Biochemist: Which surface of the target does this antibody Fv cover? The target is a DUF7716 domain-containing protein from Burkholderia.

Its sequence is: MRGPEDFKNRTFQLAEFIAVVRAKAERRAGYDPAWLYDVYGKDGDAELCPQQTIFIGDTVQVDDEDREIYPERVTELGYVFQYACEHFQDVVDLAYRQKPDASIEEVVRCLNHFDRYDDFLDLGPNGMKSQA

The starting Fv is: VH: QVQLTESGPGLVAPSQSLSITCTVSGFSFSLGAVHWVRQPPGKGLEWLVVIKRKGSTYYNSALKSRLSISKDNSKSQVFLKMNSLQTDDTAMYYCARGLSMAYWGQGTTLTVSS VL: DIELTQSPATLSVTPGDSVSLSCRASQSVTVLLHWYQQKSHESPRLLIKYADFLMSGIPSRFSGSGSGTDFTLSINSVETEDFGMYFCQQNYSNQYTFGGGTKLEIK

A model of the two together, with the target as the first chain:
Amino acid sequence: MRGPEDFKNRTFQLAEFIAVVRAKAERRAGYDPAWLYDVYGKDGDAELCPQQTIFIGDTVQVDDEDREIYPERVTELGYVFQYACEHFQDVVDLAYRQKPDASIEEVVRCLNHFDRYDDFLDLGPNGMKSQA
Amino acid sequence: QVQLTESGPGLVAPSQSLSITCTVSGFSFSLGAVHWVRQPPGKGLEWLVVIKRKGSTYYNSALKSRLSISKDNSKSQVFLKMNSLQTDDTAMYYCARGLSMAYWGQGTTLTVSS
Amino acid sequence: DIELTQSPATLSVTPGDSVSLSCRASQSVTVLLHWYQQKSHESPRLLIKYADFLMSGIPSRFSGSGSGTDFTLSINSVETEDFGMYFCQQNYSNQYTFGGGTKLEIK
Repeated sequence: MRGPEDFKNRTFQLAEFIAVVRAKAERRAGYDPAWLYDVYGKDGDAELCPQQTIFIGDTVQVDDEDREIYPERVTELGYVFQYACEHFQDVVDLAYRQKPDASIEEVVRCLNHFDRYDDFLDLGPNGMKSQA
Repeated sequence: QVQLTESGPGLVAPSQSLSITCTVSGFSFSLGAVHWVRQPPGKGLEWLVVIKRKGSTYYNSALKSRLSISKDNSKSQVFLKMNSLQTDDTAMYYCARGLSMAYWGQGTTLTVSS
Repeated sequence: DIELTQSPATLSVTPGDSVSLSCRASQSVTVLLHWYQQKSHESPRLLIKYADFLMSGIPSRFSGSGSGTDFTLSINSVETEDFGMYFCQQNYSNQYTFGGGTKLEIK
């Protein structure tokens, strides 16, 4: 992607954005606040599914009292926080690192596992057996 | 810009308790794991405890009876308490954010001395 | 607890040398092994996460490899700013352990 405008302030199906993240197309080497994002969904309590619509927006900010301030666009569209940039990237990258031919369903399971447990789902033969 | 800052008492007597605070700024505090790690002078790094995003805590098993961790999301603060201090608890105490500990504070020195 | 054994304890090298630092885990940690640099009077700095992912801003002369129990941090053509302590750390278990460290020092 040439710049943040190619992916930020837009919707994706979750499966589509996983492919963008796998390709590392939405990030740069080094720290650049313009390329940071958060992932928003319509229902923060529901498990993620591959066909779900997500919104990719600016990061959640905090005020002087550390109260969360959502981007105005996110609030207007009725989205809620779902995933921090760093965690989403780590989970997707680690899933394909463990299993280069992982299915989208397997990657979404990794995303749901991390959201629930703050822990990485092991996609190896032993991990799949332990998570079954 | 993400920043972590430790604050603590500096000098305490043996048998007393340590209370130190990590203040996190630059992102939503409720979205990350926070660790405490210490380093005695001239020695290696020793992991102490983590409080994860959803509140689960895990403690260094050798120190668990003397440690507690808690957080205040409204203030973006994490608190470490350590009881029954001895001279070998003298160390630099760091907080670090993330499961891969990508962000570290500058540390705060604790000296335990009579 | 998963023990991480780093070797050697000390590496004395001349700038321009290439070196490898070893971290061995007592049981498999998959790829959940990270490398930190700590210079004198500084906080640790994450160099590499998940065995081989080079962090932003870290020079390309650093690289990591390994999975399971055997991991290597490599520095191709050591520079003077690279001298200091290097630690490995795992987060496969909820007992997050560090290795004992390798000191990289000038010969």

Structural biologist: It covers a helical face and the neighboring strands and loops, where many acidic side chains lie among hydrophobic and basic ones. Every structure and outcome here comes from a computed picture of the interface, with nothing measured at the bench. H: and L: mark the binder's heavy and light chains, and target residues have no prefix. Numbering runs sequentially along each chain.

Biochemist: The best design so far is our template for each round. How does binding shift, if at all, with L:Y50V?

Structural biologist: It shifts sharply downward in the prediction. In CDR-L2, L:Tyr50 lies against Asp90 and Phe120, hydrogen-bonds to Asp90, and bonds to Arg97 through its backbone. Valine lacks the ring and hydroxyl, which probably explains the loss, though the variant yields no reliable complex to inspect.

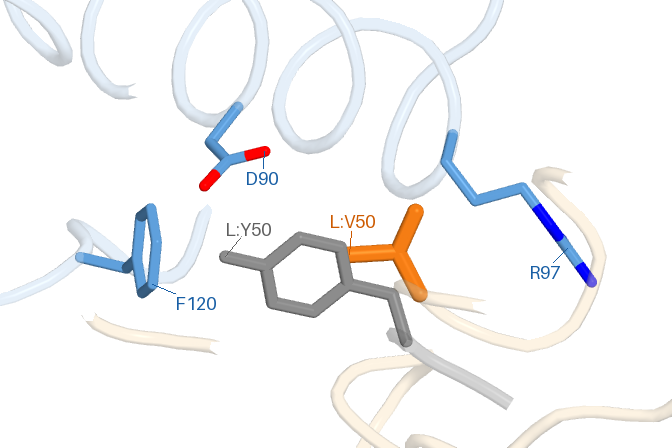
L:Y50V is shown with the old side chain gray, the new one orange, and target Asp90, Arg97 and Phe120 blue. Throughout, dashed lines are the polar contacts of just the one model drawn; the text counts only contacts that most of the models share.

Biochemist: Any binding benefit from H:K54E, L:K49I and L:F53Y?

Structural biologist: None. They're a large predicted liability. In the template, H:Lys54 forms a salt bridge with Asp115 and L:Lys49 with Asp90, while L:Phe53 grazes Lys24. Removing lysines and adding an acid plausibly suits this acidic surface poorly, but the variant's placement is too uncertain to tell.

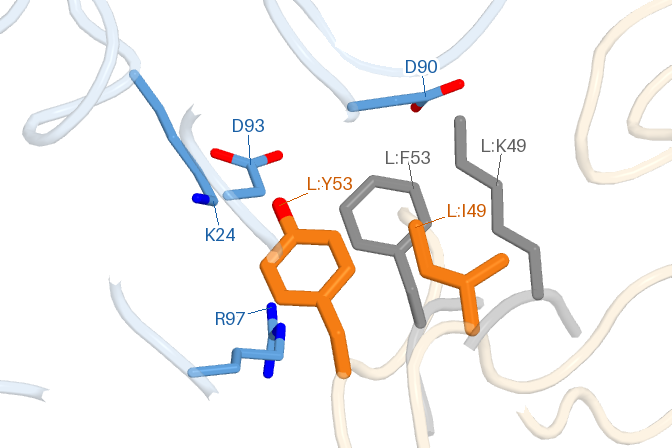
L:F53Y and L:K49I appear with target Lys24, Asp90, Asp93 and Arg97.

Biochemist: Would you class binding with H:G32F, L:D52S and L:S56L as increased, decreased or unchanged?

Structural biologist: Increased, as modelled, so this becomes the template. H:Gly32 in CDR-H1 has no lasting contact, whereas phenylalanine rests on Ala84, Glu86 and His87. L:Leu56 trades serine's hydrogen bond to the Gly30 backbone for packing against Arg28 and Ala29. L:Ser52 holds Arg97 by a hydrogen bond in place of a salt bridge. The added packing may outweigh that change and the loss of salt bridges to Asp115, but no single swap can take the credit.

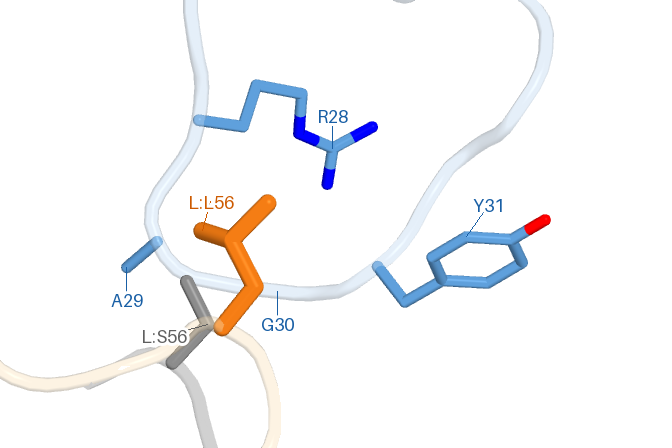
L:S56L is shown with target Arg28, Ala29, Gly30 and Tyr31.

Biochemist: Can you tell me how binding shifts with H:L31Q, H:F32N and L:S52R?

Structural biologist: The predicted shift is steeply downward. H:Gln31 keeps leucine's contact with Phe81 but loses Val60, and H:Asn32 only skims the patch the ring covers. L:Arg52 puts a positive charge beside Arg97. Lost packing and repulsion could both contribute.

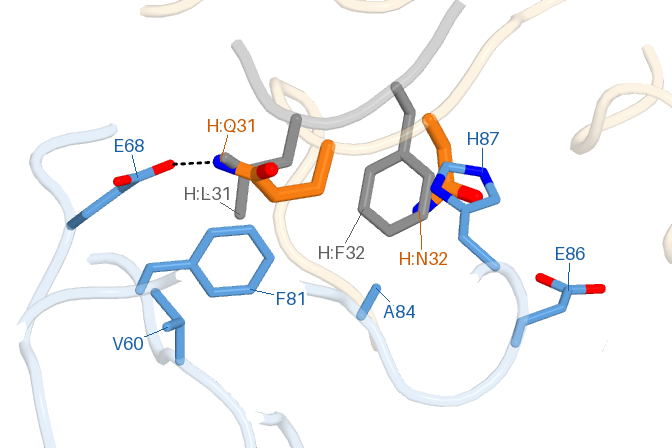
H:L31Q and H:F32N appear with target Val60, Phe81, Ala84, Glu86 and His87.

Biochemist: Is there any benefit from H:S28H, H:R97Q and L:L32N?

Structural biologist: No, they carry a heavy predicted cost. H:His28 still touches Glu68 but lacks serine's hydrogen bond. H:Gln97 gives up the salt bridge from CDR-H3 to Glu86, and L:Asn32 hardly reaches Phe120, which leucine leans on. The damage may be spread across these sites.

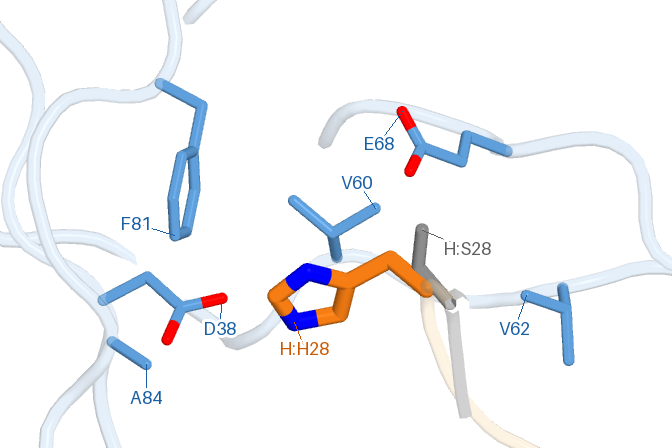
H:S28H is shown with target Val60, Val62, Glu68 and Phe81.

Biochemist: How would you classify H:G26S, H:R53K and L:L32D?

Structural biologist: Predicted binding is greatly decreased. Neither H:Gly26 nor its replacement has a steady partner. H:Lys53 stays against the target but loses arginine's salt bridge to Asp118. L:Asp32 leaves Phe120 and merely brushes Leu94, and the L:Tyr50 hydrogen bond to Asp90 disappears. A carboxylate is probably a poor match for that hydrophobic patch.

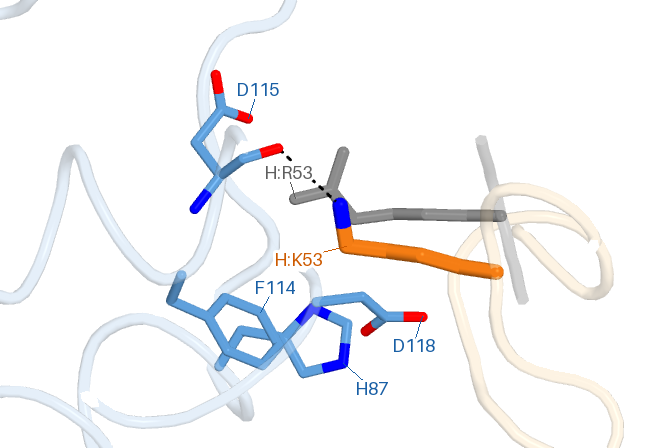
H:R53K appears with target His87, Phe114, Asp115 and Asp118.

Biochemist: Which way, if any, does binding move with H:S30R, H:L99E and H:A102Y?

Structural biologist: Upward, by prediction, and all three enter the template. H:Arg30 replaces serine's hydrogen bond to Glu68 with a salt bridge and packing. In CDR-H3, H:Glu99 lies against Phe114 and Phe120, where leucine meets only Phe114. H:Tyr102, like alanine, finds no steady contact. The new charge pair is an appealing explanation, but this round doesn't isolate it.

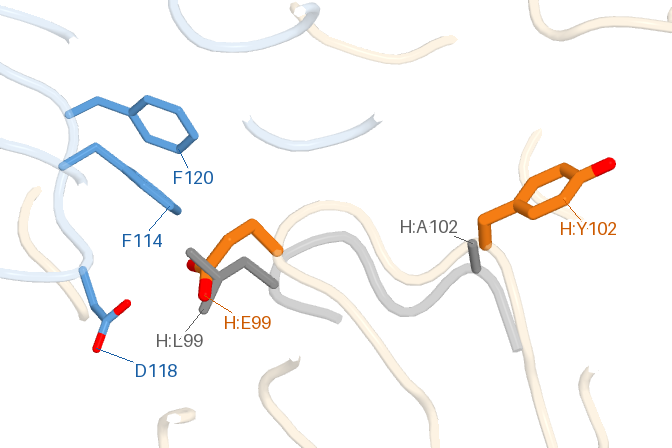
H:L99E and H:A102Y are shown with target Phe114, Asp118 and Phe120.

Biochemist: Any binding benefit from H:R30L, H:R53I and L:F53L?

Structural biologist: None, and the computed penalty is large. H:Leu30 scarcely meets Glu68 and cannot pair with its charge. H:Ile53 touches His87 but forfeits arginine's salt bridges to Asp115 and Asp118. L:Leu53 keeps the ring's contact with Asp93 and loses Arg97. Their shares of the penalty can't be separated.

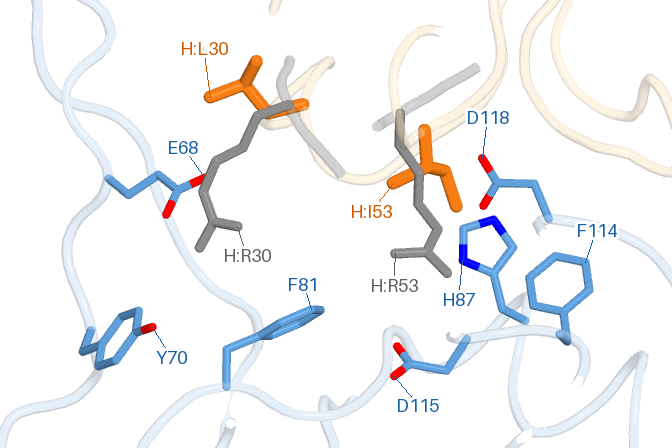
H:R53I and H:R30L appear with target Glu68, His87, Asp115 and Asp118.

Biochemist: Is binding increased, decreased or unchanged with H:S28Y, H:G98K and L:N94H?

Structural biologist: Decreased, in the prediction. H:Tyr28 keeps a hydrogen bond to Glu68 and adds Val60 and Val62. The other two positions start with only glancing contacts; now H:Lys98 pairs with Asp90 and L:His94 hydrogen-bonds to Asp119. H:Arg30 gains a bridge to Asp66 but stops packing against Glu68, and H:Ser76 loses its bond to Asp66. The contacts don't clearly explain the decline.

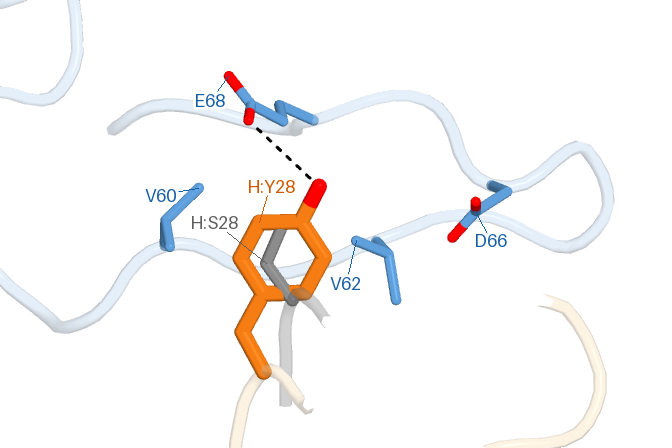
H:S28Y is shown with target Val60, Val62, Asp66 and Glu68.

Biochemist: How does binding shift with H:F27G, H:R30G and L:L32F?

Structural biologist: Far downward, as computed. H:Gly27 is as marginal to Val62 as phenylalanine is, and H:Gly30 abandons Glu68. L:Phe32 keeps Phe120 and adds Leu94. The missing salt bridge may matter, and two glycines could loosen CDR-H1.

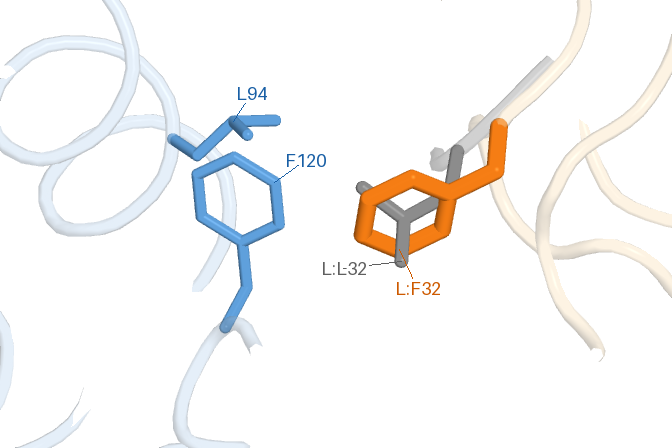
L:L32F appears with target Leu94 and Phe120.

Biochemist: Does binding gain anything from H:R53F, L:F53Y and L:N94K?

Structural biologist: No, the set is a major predicted liability. H:Phe53 sits against His87, Phe114 and Asp118 without arginine's polar bonds. L:Tyr53 adds Lys24, and L:Lys94 reaches Ala132. Meanwhile H:Phe32 loses His87 and H:Ser28 loses its packing against Glu68, so the cause may extend beyond the swapped positions.

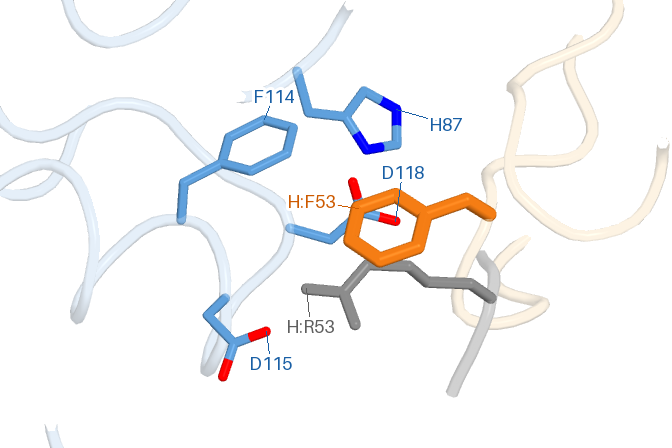
H:R53F is shown with target His87, Phe114, Asp115 and Asp118.

Biochemist: How would you classify L:S52E, L:F53H and L:N94Y?

Structural biologist: Predicted binding is essentially unchanged, so the template stays. L:Glu52 turns the hydrogen bond with Arg97 into a salt bridge, and L:Tyr94 settles against Asp119. However, L:His53 loses phenylalanine's contacts with Asp93 and Arg97, and the L:Gly66 backbone releases Arg97. Gains and losses may cancel.

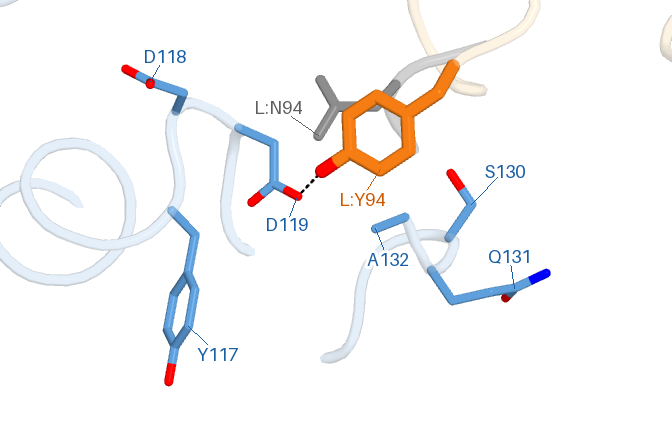
L:N94Y appears with target Tyr117, Asp118, Asp119 and Ala132.

Biochemist: Does binding shift with L:V31I?

Structural biologist: Not appreciably in the prediction, and valine stays. Isoleucine keeps this CDR-L1 position against Arg97 and extends to Leu94, while the L:Gly66 bond to Arg97 is lost. There seems to be room for the extra carbon, with little reward.

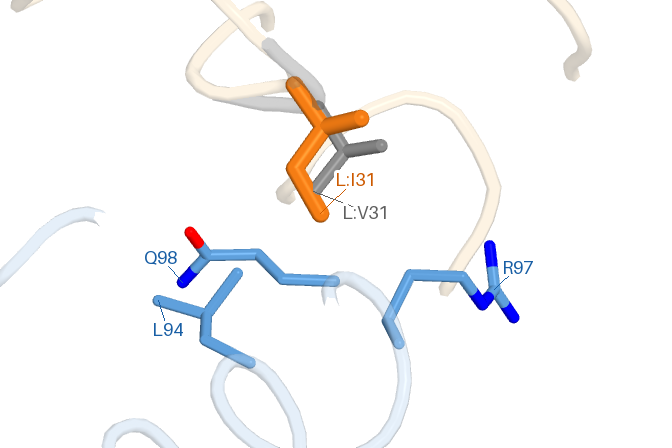
L:V31I is shown with target Leu94, Arg97 and Gln98.

Biochemist: Any benefit from H:F32S, L:T30N and L:N94H?

Structural biologist: None. They're a predicted liability. Both light-chain positions go from faint contacts to hydrogen bonds, L:Asn30 with Gln98 and Asp122, and L:His94 with the Tyr117 backbone. But H:Ser32 vacates Ala84, Glu86 and His87, and H:Arg97 loses its bridge to Glu86. The new bonds apparently can't make up for that.

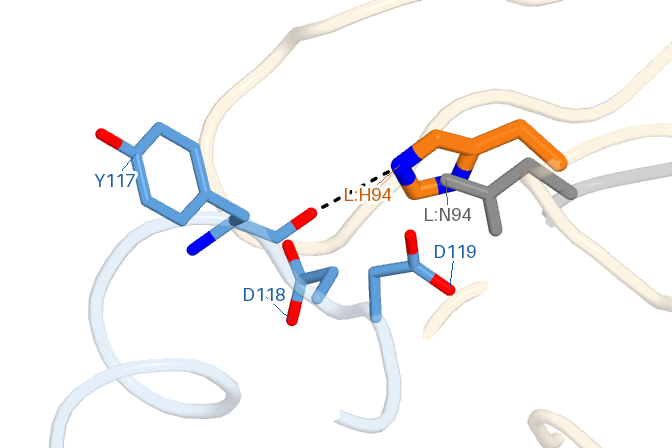
L:N94H appears with target Tyr117, Asp118 and Asp119.

Biochemist: Is binding increased, decreased or unchanged with H:S100L?

Structural biologist: Increased, as modelled, and the swap joins the template. Serine and leucine both only graze Asp90, so direct contact doesn't explain it. Elsewhere H:Tyr102 now meets Glu86, H:Lys54 meets Asp118 and H:Gln1 meets Tyr31, although L:Tyr50 loses a hydrogen bond to Asp90. Leucine may act by adjusting how CDR-H3 sits.

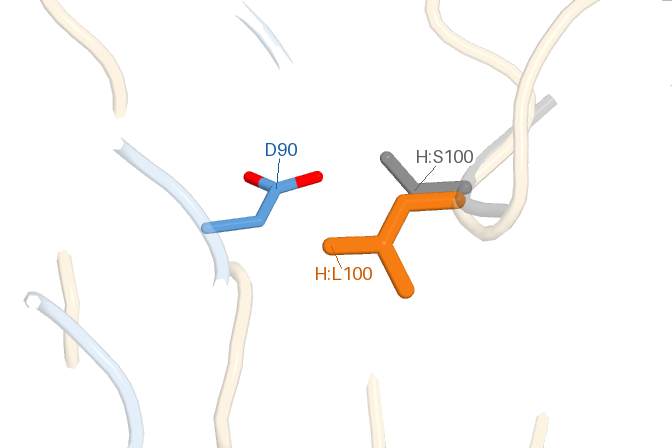
H:S100L is shown with target Asp90.

Biochemist: How does binding shift, if at all, with H:R53P?

Structural biologist: It stays about level in the prediction, and the template keeps arginine. Proline still touches Asp118 but loses the bridges to Asp115 and Asp118 and the bonds to the Phe114 and Asp115 backbones. Neighboring H:Lys54 picks up a bridge to Asp118, perhaps compensating. That cautions against blaming earlier losses on H:Arg53's removal alone.

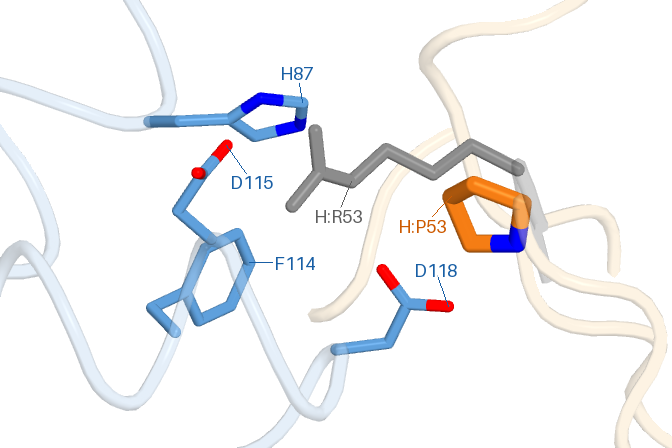
H:R53P appears with target His87, Phe114, Asp115 and Asp118.

Biochemist: Which design comes out best overall?

Structural biologist: The one carrying H:S30R, H:G32F, H:L99E, H:S100L, H:A102Y, L:D52S and L:S56L. Its predicted binding is far better than the starting Fv's, and its interface is modelled with confidence.

Its sequence is: VH: QVQLTESGPGLVAPSQSLSITCTVSGFSFRLFAVHWVRQPPGKGLEWLVVIKRKGSTYYNSALKSRLSISKDNSKSQVFLKMNSLQTDDTAMYYCARGELMYYWGQGTTLTVSS VL: DIELTQSPATLSVTPGDSVSLSCRASQSVTVLLHWYQQKSHESPRLLIKYASFLMLGIPSRFSGSGSGTDFTLSINSVETEDFGMYFCQQNYSNQYTFGGGTKLEIK

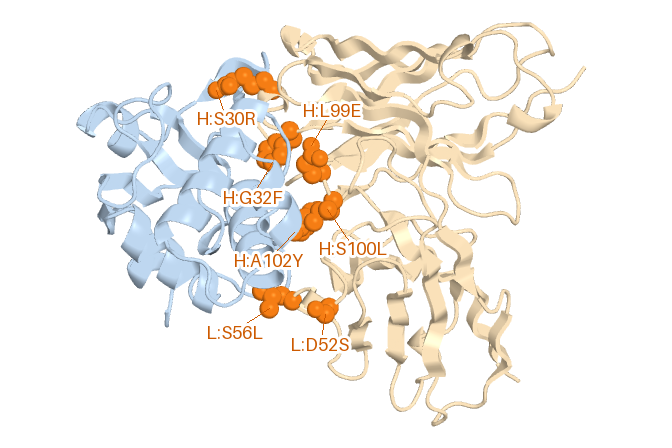
The whole final complex shows the target pale blue and the binder pale orange, with side chains that differ from the start as orange spheres.

Biochemist: So what does this target want from a binder?

Structural biologist: The predictions favor positive side chains facing its acids: H:Arg30 at Glu68, H:Arg97 at Glu86, L:Lys49 at Asp90 and Asp93, and a basic CDR-H2 near Asp115 and Asp118, though H:Arg53 itself can give way to proline. They also favor aromatic rings, with L:Tyr50 against Asp90 and H:Phe32 over Ala84, Glu86 and His87. Leucines complete the fit, H:Leu31 on Phe81, L:Leu32 by Leu94 and L:Leu56 on the Arg28 loop, while H:Leu100 seems to help indirectly. In CDR-H3, H:Glu99 covers Phe114 and Phe120, and H:Tyr102 covers Glu86 and Asp90. Of these preferences, only L:Tyr50 and H:Leu100 rest on single swaps; the others are inferred from combinations and contacts.

The predictions argue against shrinking the rings of L:Tyr50 or H:Phe32, replacing L:Leu32, stripping charge partners from Glu68, Glu86 or Asp90, and placing a positive charge beside the target's Arg97. Extra hydrogen bonds at the rim appear to be no substitute for keeping that packing and charge pairing together.